A binder to this site on AmpD, a gammaproteobacterial 1,6-anhydro-N-acetylmuramyl-L-alanine amidase, faces mixed chemistry. Hydrophobic side chains lie among acidic and basic ones, many on loops, and covering a polar group costs energy unless something replaces the water it loses.

Target sequence: MSLTDKSKASNSNNLRPSSDPETSQRLLIKDGWLQNTEQQLSNFFSLREPQEPISLLVIHNISLPAGSFGGNHITDLFLGKLAADAHPSFADIAQLEVSAHCLIRRDGSIIQYISFNNKAWHAGVSCFNDKEKCNDFSIGIELEGTDNIPYEEAQYQQLSILTLSLQQHYPLITNEHIVGHCDIAPKRKTDPGEVFDWSHFRQLLQEYNIITNEE

Starting minibinder, 92 residues: SWYKDVFDKDGVLNVDVLGFDPDDDGQVNIVLDRLVELIKNDAPQYSHLLSPEVQAEYFKWIKEFFRENAAVDDAEEVKRLFARDFGRQFIF

Predicted structure:
Amino acid sequence: MSLTDKSKASNSNNLRPSSDPETSQRLLIKDGWLQNTEQQLSNFFSLREPQEPISLLVIHNISLPAGSFGGNHITDLFLGKLAADAHPSFADIAQLEVSAHCLIRRDGSIIQYISFNNKAWHAGVSCFNDKEKCNDFSIGIELEGTDNIPYEEAQYQQLSILTLSLQQHYPLITNEHIVGHCDIAPKRKTDPGEVFDWSHFRQLLQEYNIITNEE
Amino acid sequence: SWYKDVFDKDGVLNVDVLGFDPDDDGQVNIVLDRLVELIKNDAPQYSHLLSPEVQAEYFKWIKEFFRENAAVDDAEEVKRLFARDFGRQFIF
């Protein structure tokens, strides 16, 4: 078979796995993009102001249709491809021009849509510590989920790893600067919901920080 | 989508979008009252967006929208931008 048969190349004499488990607790970021994760470039972004450092991480939830998991509808929304007639509940949202930087699915897999160095359109009318327009200085992460169905352990683990990697790359995202959408838009939004276990997430974040920084 | 109908003639809104004065609170309130009416009548699933705090955000945002778009000279484009930006700011 010619050298163009990529299925054989990917299947056989695989890359040796890393022998250092601490390196598996960190995601590499180059030019605002996670390396070795799924990327699906969205046009729903704008440039950040050069003097506006990234300092806030906002956790959201999303499911399309509400309460249903899997499929491609969330990605279709963020890429501007969601068909308004694919489900009755999509009529109000399919034409929205909205996005997040990443989605974390139920199995913990990540899709990144927008460079972290660019503005995603995720926060809407918002305020954090008296600073309005949170899209301007934040990164938005969507958890596939609802306000009242427990999140999967794989989602907590991946969110914690992603968050640690973001804090290392964007050090103004302190632990006090990790919030839910409900915290920056409290009368308008409820996500990630009371079901999101902040204590568990912060404990994992601390544990992964120790492992990654290891003496 | 119900928020696409804010400036629809069936909505009985009598606002000149090209001549809109964002410093005229009366004009701003006409648009705000239309949004409230649409939620109550056509989109009650969004009634959480009728709280006084969110309505104050509508009032402020409507002023900012028309200031930012004062140079647009096509009424249908203003209406399209309004629906797009309202959805982005409040629905998502």
């Amino acid at each position: 078979m010619s050298l163009t048969d990529k299925s054989k190349a990917s299947n056989s004499n695989n890359l040796r796995p890393s022998s250092d488990p601490e390196t598996s607790q960190r995601l590499l970021i180059k030019d605002g993009w996670l390396q070795n994760t799924e990327q699906q470039l969205s046009n729903f972004f704008s440039l950040r102001e050069p003097q506006e450092p990234i300092s806030l991480l906002v956790i959201h939830n999303i499911s399309l249709p509400a309460g249903s998991f899997g499929g491609n509808h969330i990605t279709d929304l963020f890429l501007g491809k969601l068909a308004a007639d694919a489900h009755p509940s999509f009529a109000d949202i399919a034409q929205l021009e909205v996005s997040a930087h990443c989605l974390i699915r139920r199995d913990g897999s990540i899709i990144q849509y927008i460079s972290f160095n660019n503005k995603a359109w995720h926060a809407g009318v918002s305020c954090f510590n008296d600073k309005e327009k949170c899209n301007d200085f934040s990164i938005g992460i969507e958890l596939e989920g609802t306000d009242n169905i427990p999140y999967e352990e794989a989602q907590y683990q991946q969110l914690s790893i992603l968050t640690l990697s973001l804090q290392q790359h964007y050090p103004l995202i302190t632990n006090e600067h990790i919030v839910g959408h409900c915290d920056i838009a409290p009368k308008r939004k409820t996500d990630p919901g009371e079901v999101f276990d902040w204590s568990h997430f912060r404990q994992l974040l601390q544990e992964y920080n120790i492992i990654t920084n290891e003496e | 989508s119900w928020y696409k109908d804010v400036f629809d003639k069936d909505g009985v809104l009598n606002v000149d979008v090209l001549g809109f004065d964002p410093d005229d609170d009366g004009q701003v309130n006409i648009v705000l009252d239309r949004l409230v009416e649409l939620i109550k009548n056509d989109a009650p699933q969004y009634s959480h967006l009728l709280s006084p705090e969110v309505q104050a955000e509508y009032f402020k945002w409507i002023k900012e929208f028309f200031r930012e778009n004062a140079a647009v000279d096509d009424a249908e484009e203003v209406k399209r931008l309004f629906a797009r930006d309202f959805g982005r700011q409040f629905i998502f």

All structures and binding outcomes here are computer predictions, with nothing measured. Each variant is built on, and compared with, the best design so far, called the template. Substituted residues always belong to the binder, and the residues they touch belong to the target.

## Positions 4, 60 and 89

What does K4->L + K60->Y + Q89->W do? K4 touches target Q95, K60 forms a salt bridge with E132, and Q89 lies against G124 and V125, hydrogen-bonding to the backbone of V125.

Computed binding goes down sharply. L4 and Y60 find no lasting partner, and W89 keeps its backbone bonds but loses the side-chain bond to V125. The missing polar links may be responsible.

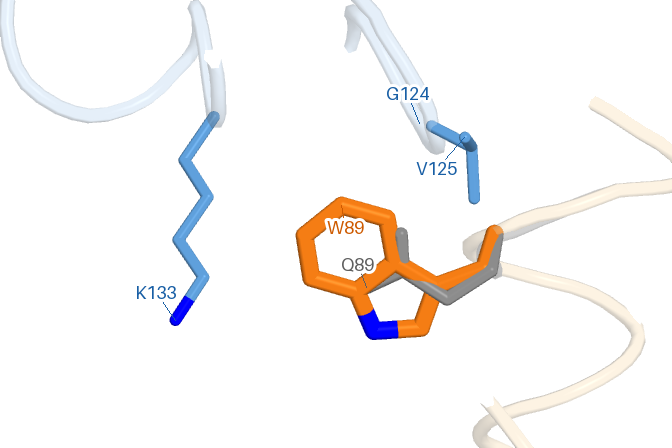
Q89->W near target G124, V125 and K133, with the old side chain gray, the new one orange and target residues blue. Only one of the repeated predictions is pictured each time, with dashes for its possible hydrogen bonds; some don't hold up in repeat predictions, and the text doesn't count them.

## Positions 46, 49 and 90

Y46 grazes target D92, L49 rests on R188, and F90 covers V125 and R188. How does Y46->F + L49->I + F90->Y fare?

The modelled interaction gets much weaker. F46 loses D92 and I49 only skims R188, while Y90 keeps the old contacts. These small changes do not readily explain so large a drop.

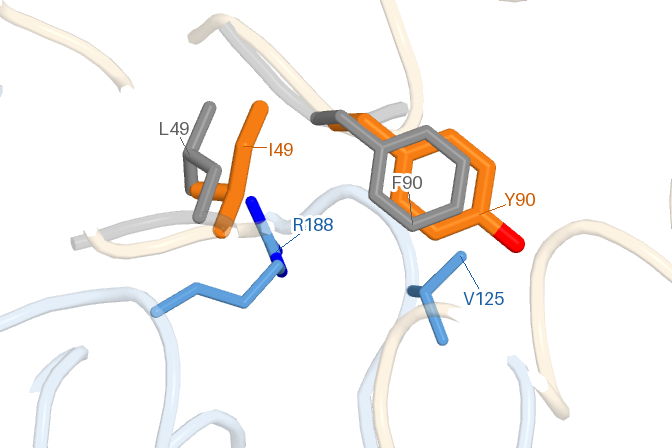
F90->Y and L49->I beside target V125 and R188.

## Positions 13, 60 and 84

What follows from L13->P + K60->R + R84->K? L13 has no target partner, K60 pairs with E132, and R84 touches E97.

Computed binding holds about level, and the template stays. K84 still reaches E97. R60 loses the salt bridge, but a new one between binder E68 and target K133 may compensate.

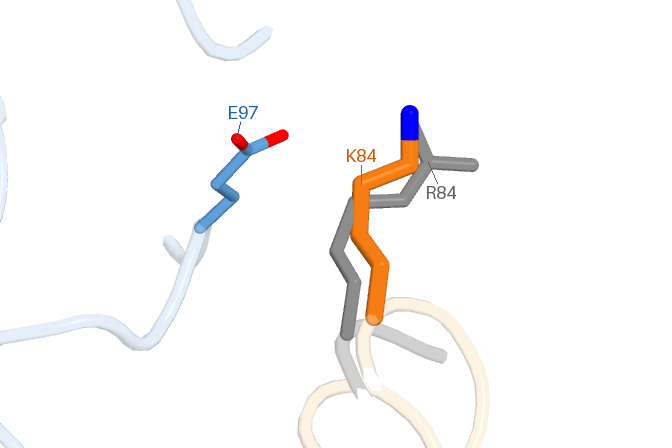
R84->K next to target E97.

## Positions 53, 90 and 92

E53 lies against target K187, F90 against V125 and R188, and the terminal F92 among F78, V98 and H122. What comes of E53->M + F90->Y + F92->Y?

Computed binding goes down steeply, and the binder cannot be placed reliably. Hydroxyls on both rings may suit their surroundings poorly, but no contacts are available to check this.

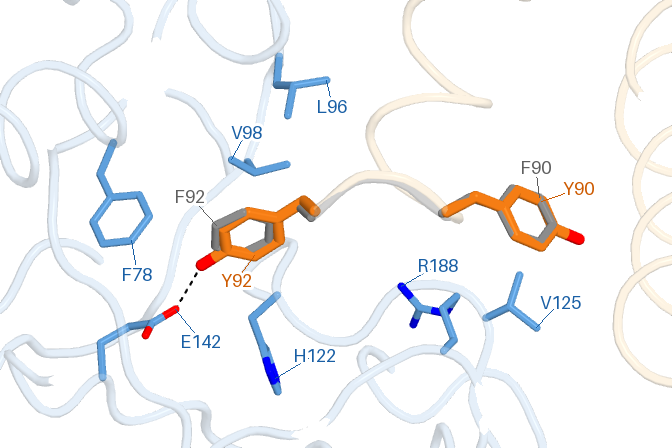
F92->Y and F90->Y with target F78, V98, H122, V125 and R188.

## Positions 49, 64 and 68

How does the site respond to L49->R + E64->M + E68->D? L49 leans on target R188, and both glutamates brush K133.

The modelled interaction gets weaker. R49 hydrogen-bonds to the backbone of R188 but brings positive charge close to R188 and K189, so repulsion is a likely cost. M64 and D68 both lose K133.

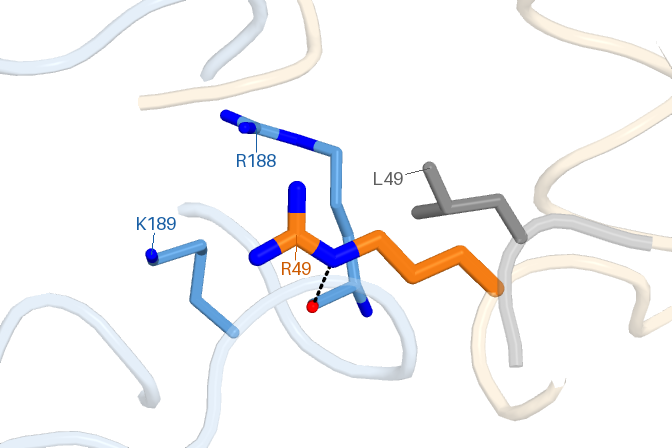
L49->R near target R188 and K189.

## Positions 53, 68 and 84

E53 contacts target K187, E68 grazes K133, and R84 meets E97. What is the effect of E53->Y + E68->F + R84->D?

Computed binding is essentially unchanged, so the template remains. Y53 spreads over P186 and K187, while F68 and D84 lose their partners. Either those contacts matter little or the tyrosine offsets their loss.

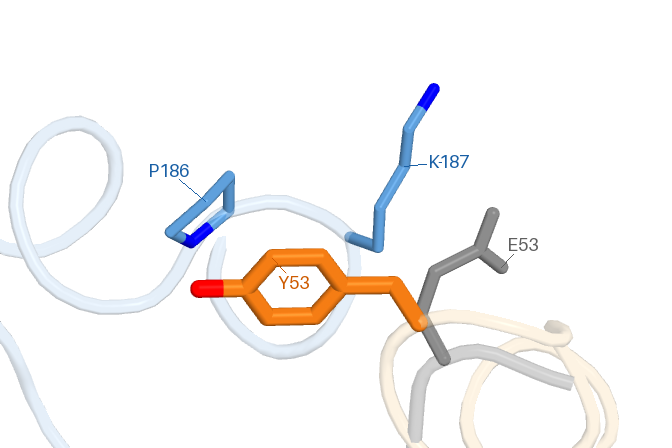
E53->Y beside target P186 and K187.

## Positions 54, 68 and 89

What happens with V54->A + E68->P + Q89->F? V54 sits against target K187 and R188, E68 skims K133, and Q89 hydrogen-bonds with V125 and R188.

The modelled interaction gets far weaker, leaving the binder's position uncertain. Alanine offers less surface, proline can disrupt the second helix, and phenylalanine lacks the side-chain amide. Any of these could contribute.

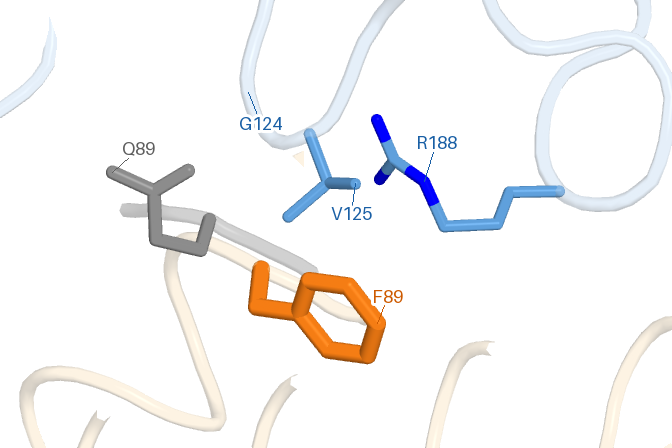
Q89->F near target G124, V125 and R188.

## Positions 49, 57 and 92

L49 touches target R188, E57 touches V125, and F92 nestles among F78, V98 and H122. Where does L49->W + E57->Y + F92->L lead?

Down goes computed binding, by a wide margin, with no dependable model of the complex. The new rings might crowd the interface, or leucine might underfill the space F92 occupies.

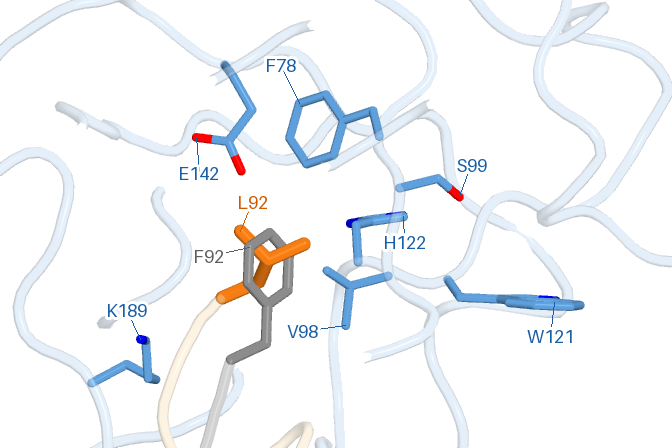
F92->L among target F78, V98, W121 and H122.

## Positions 49, 88 and 90

What does L49->I + R88->K + F90->L change? L49 and F90 both contact target R188, and F90 also covers V125. R88 forms a salt bridge with E97 and lies along V98 and W121.

The modelled interaction becomes much weaker. I49 keeps R188, but K88 loses the salt bridge, and L90 leaves V125 and hardly reaches R188. Contacts also shift elsewhere, suggesting that the smaller side chains let the binder settle differently.

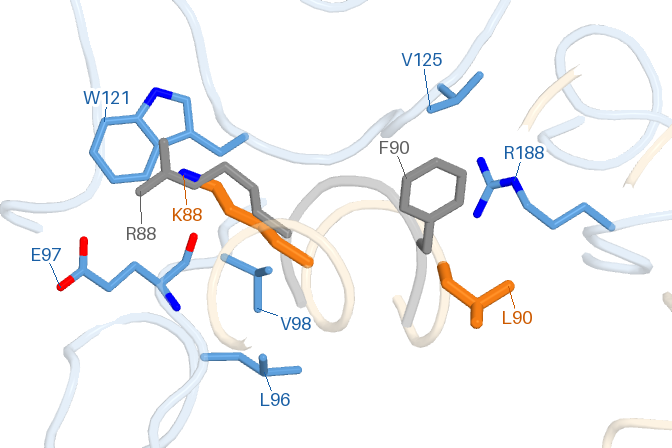
R88->K and F90->L with target E97, V98, W121, V125 and R188.

## Positions 57, 60 and 63

E57 rests on target V125, K60 pairs with E132, and K63 has no steady partner. What results from E57->L + K60->R + K63->R?

Computed binding goes up, and this variant becomes the template. L57 stays on V125, R60 holds the salt bridge, and R63 remains free. Leucine plausibly suits a valine neighbour better than a charged glutamate does, although it is not tested alone.

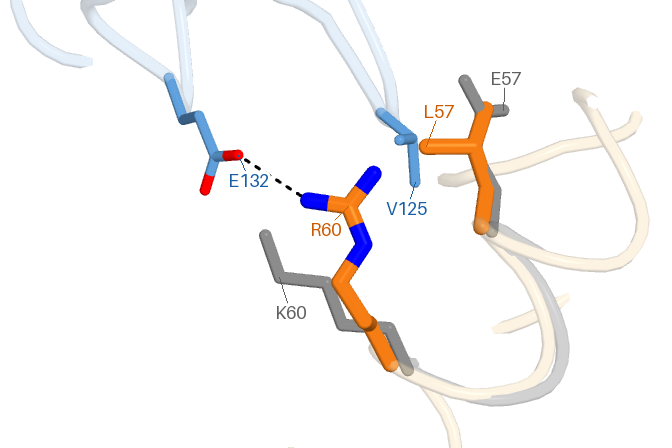
E57->L and K60->R facing target V125 and E132.

## Positions 3, 53 and 64

How does Y3->W + E53->P + E64->H compare? Y3 hydrogen-bonds to the backbone of target D92, E53 touches K187, and E64 makes no lasting contact.

The modelled interaction gets weaker. P53 keeps K187 and H64 brushes K133. W3 gives up the hydrogen bond and lies on L96, which binder I91 now leaves. That exchange may be a poor one.

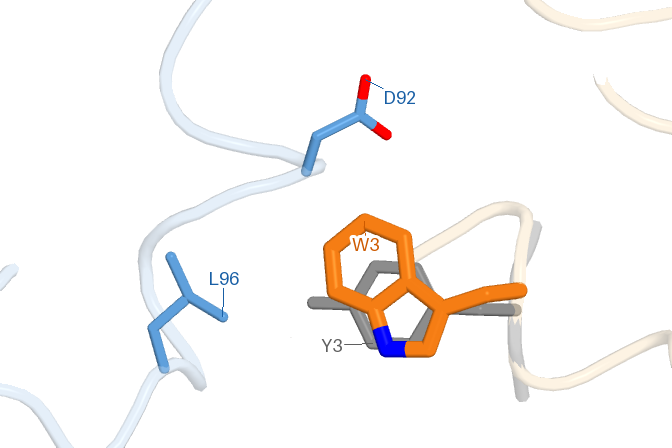
Y3->W near target D92 and L96.

## Positions 1, 69 and 87

S1 hydrogen-bonds to the backbone of target A91, N69 has no partner, and G87 just reaches L96. What does S1->N + N69->H + G87->L bring?

Computed binding goes down a long way. N1 keeps the bond and H69 stays free. L87 presses against L96, while binder I91 loses L96 and Y3 loses its bond to D92. The added bulk may displace both.

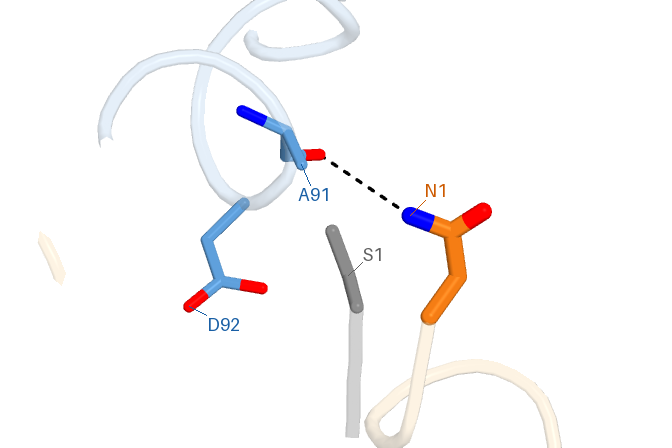
S1->N beside target A91 and D92.

## Positions 1, 53 and 72

What is the result of S1->A + E53->K + V72->A? S1 bonds to target A91, E53 lies on K187, and V72 has no steady contact.

A much weaker modelled interaction follows. A1 bonds to A91 through its own backbone, A72 stays free, and K53 scarcely meets K187. Placing lysine beside the target's basic loop is a plausible cause.

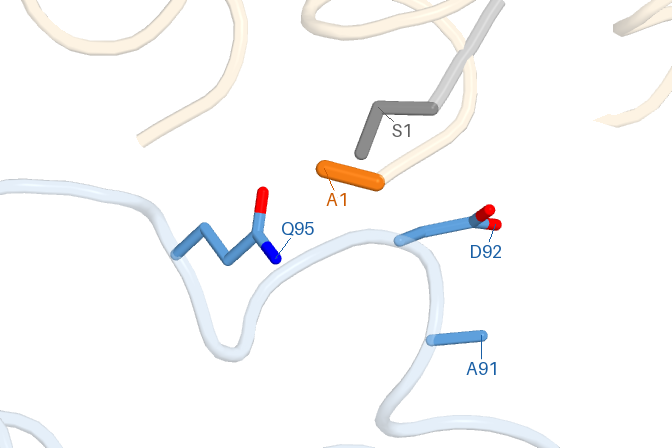
S1->A near target A91, D92 and Q95.

## Positions 1, 4 and 58

S1 bonds to target A91, K4 touches Q95, and Y58 has no lasting partner. How does S1->A + K4->G + Y58->M turn out?

The modelled interaction gets stronger, making this the new template. A1 rests on D92, while G4 and M58 make no steady contact. Binder H48 now lies against target R188 and hydrogen-bonds to its backbone, which may explain the gain. Since S1->A also appears in the previous variant, it is no guarantee of improvement.

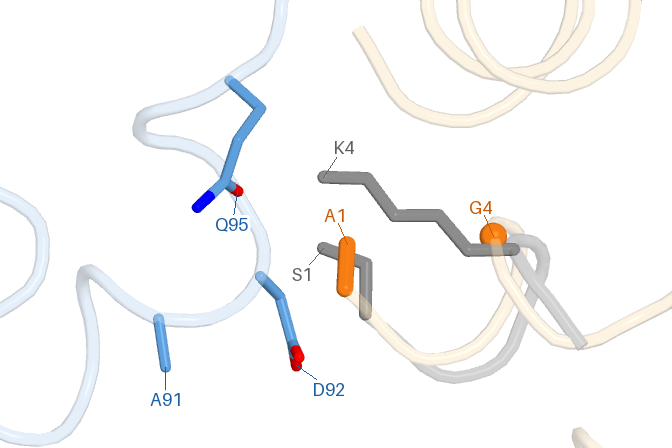
S1->A and K4->G with target A91, D92 and Q95.

## Positions 46, 53 and 92

What comes of Y46->R + E53->G + F92->Y? Y46 rests on target D92, E53 on K187, and F92 on F78, V98 and H122.

Computed binding goes down heavily. R46 gains a salt bridge with D92 and Y92 a hydrogen bond to E142, but G53 loses K187 and binder L49 loses R188. The new polar bonds seem not to repay the lost packing, and glycine may also loosen the helix.

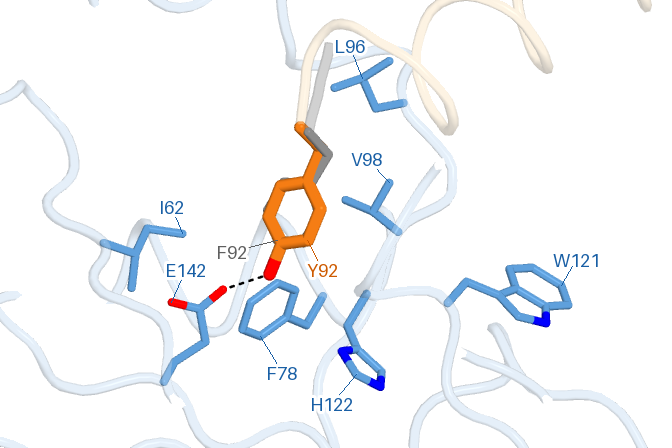
F92->Y among target F78, V98, H122 and E142.

## Positions 19, 30 and 59

G19, I30 and F59 make no steady contact with the target. What does G19->N + I30->A + F59->E do?

The modelled interaction stays much the same, as does the template. The new residues also lack target partners, which probably explains the result. Whether the binder would fold as stably is a separate matter.

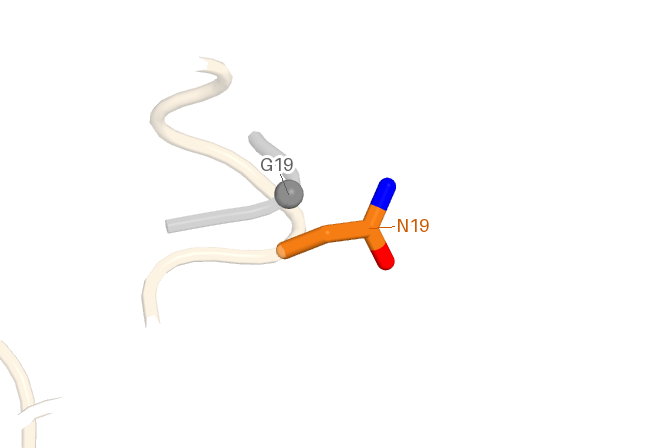
G19->N, with no target residue close enough to draw.

## Positions 46, 84 and 88

How does Y46->W + R84->K + R88->K fare? Y46 touches target D92 and R84 touches E97. R88 grips both the charge and the backbone of E97, and contacts V98 and W121.

Computed binding goes down. W46 only grazes D92, and K88 keeps V98 and W121 but releases E97. K84 picks up a salt bridge there, yet apparently cannot replace the hold of arginine's broad guanidinium group.

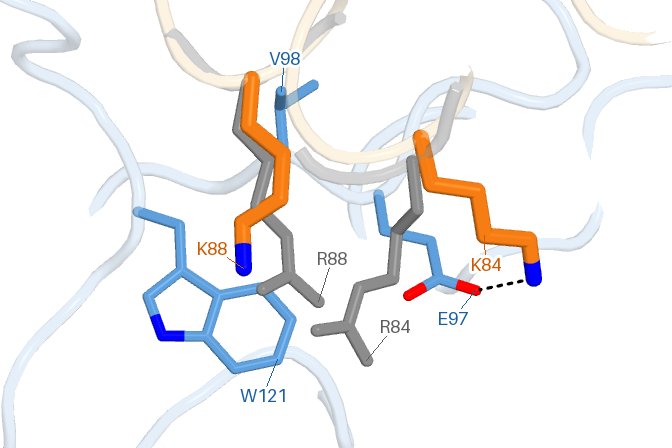
R88->K and R84->K beside target E97, V98 and W121.

## Positions 68, 90 and 92

E68 skims target K133, F90 covers V125 and R188, and F92 contacts F78, V98 and H122. What follows from E68->Y + F90->L + F92->M?

The modelled interaction gets far weaker. Y68 loses K133, L90 no longer lies against R188, and M92 retains only V98. Binder Y3 and H48 also lose hydrogen bonds. The aliphatic replacements probably cannot fill the spaces shaped around the rings.

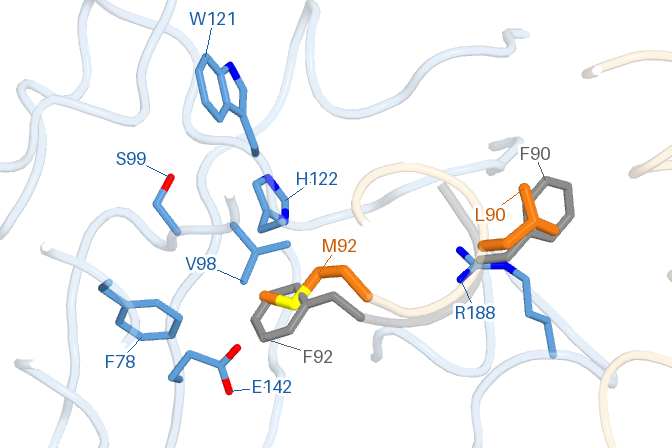
F92->M and F90->L with target F78, V98, H122 and R188.

## What the target asks of a binder

The best design carries E57->L + K60->R + K63->R and S1->A + K4->G + Y58->M. Its predicted binding is far stronger than that of the starting design, and its interface is modelled with confidence.

Final sequence: AWYGDVFDKDGVLNVDVLGFDPDDDGQVNIVLDRLVELIKNDAPQYSHLLSPEVQALMFRWIREFFRENAAVDDAEEVKRLFARDFGRQFIF

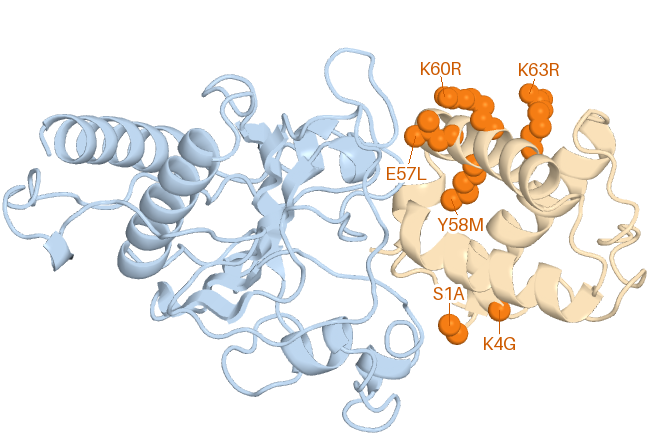
The final complex, with the target pale blue, the binder pale orange and side chains that differ from the start as orange spheres.

The predictions favor keeping the binder's C-terminal stretch intact, though substitutions always come in groups and individual roles are inferred. That means arginine at 88 for target E97, glutamine at 89 for the backbone of V125, a hydrophobe at 91 for L96, and phenylalanines at 90 and 92 for the surfaces around V125 and F78. Every variant that alters 88, 89, 90 or 92 lowers computed binding.

Around this core, the models favor leucine at 57 against target V125, a positive residue at 60 facing E132, and tyrosines at 3 and 46 beside D92. Binder H48, L49 and V54 supply packing along the target's K187 and R188. The predictions argue against positive charge at 49 or 53, glycine or proline at 53, bulk at 87, and trading close packing for extra polar bonds.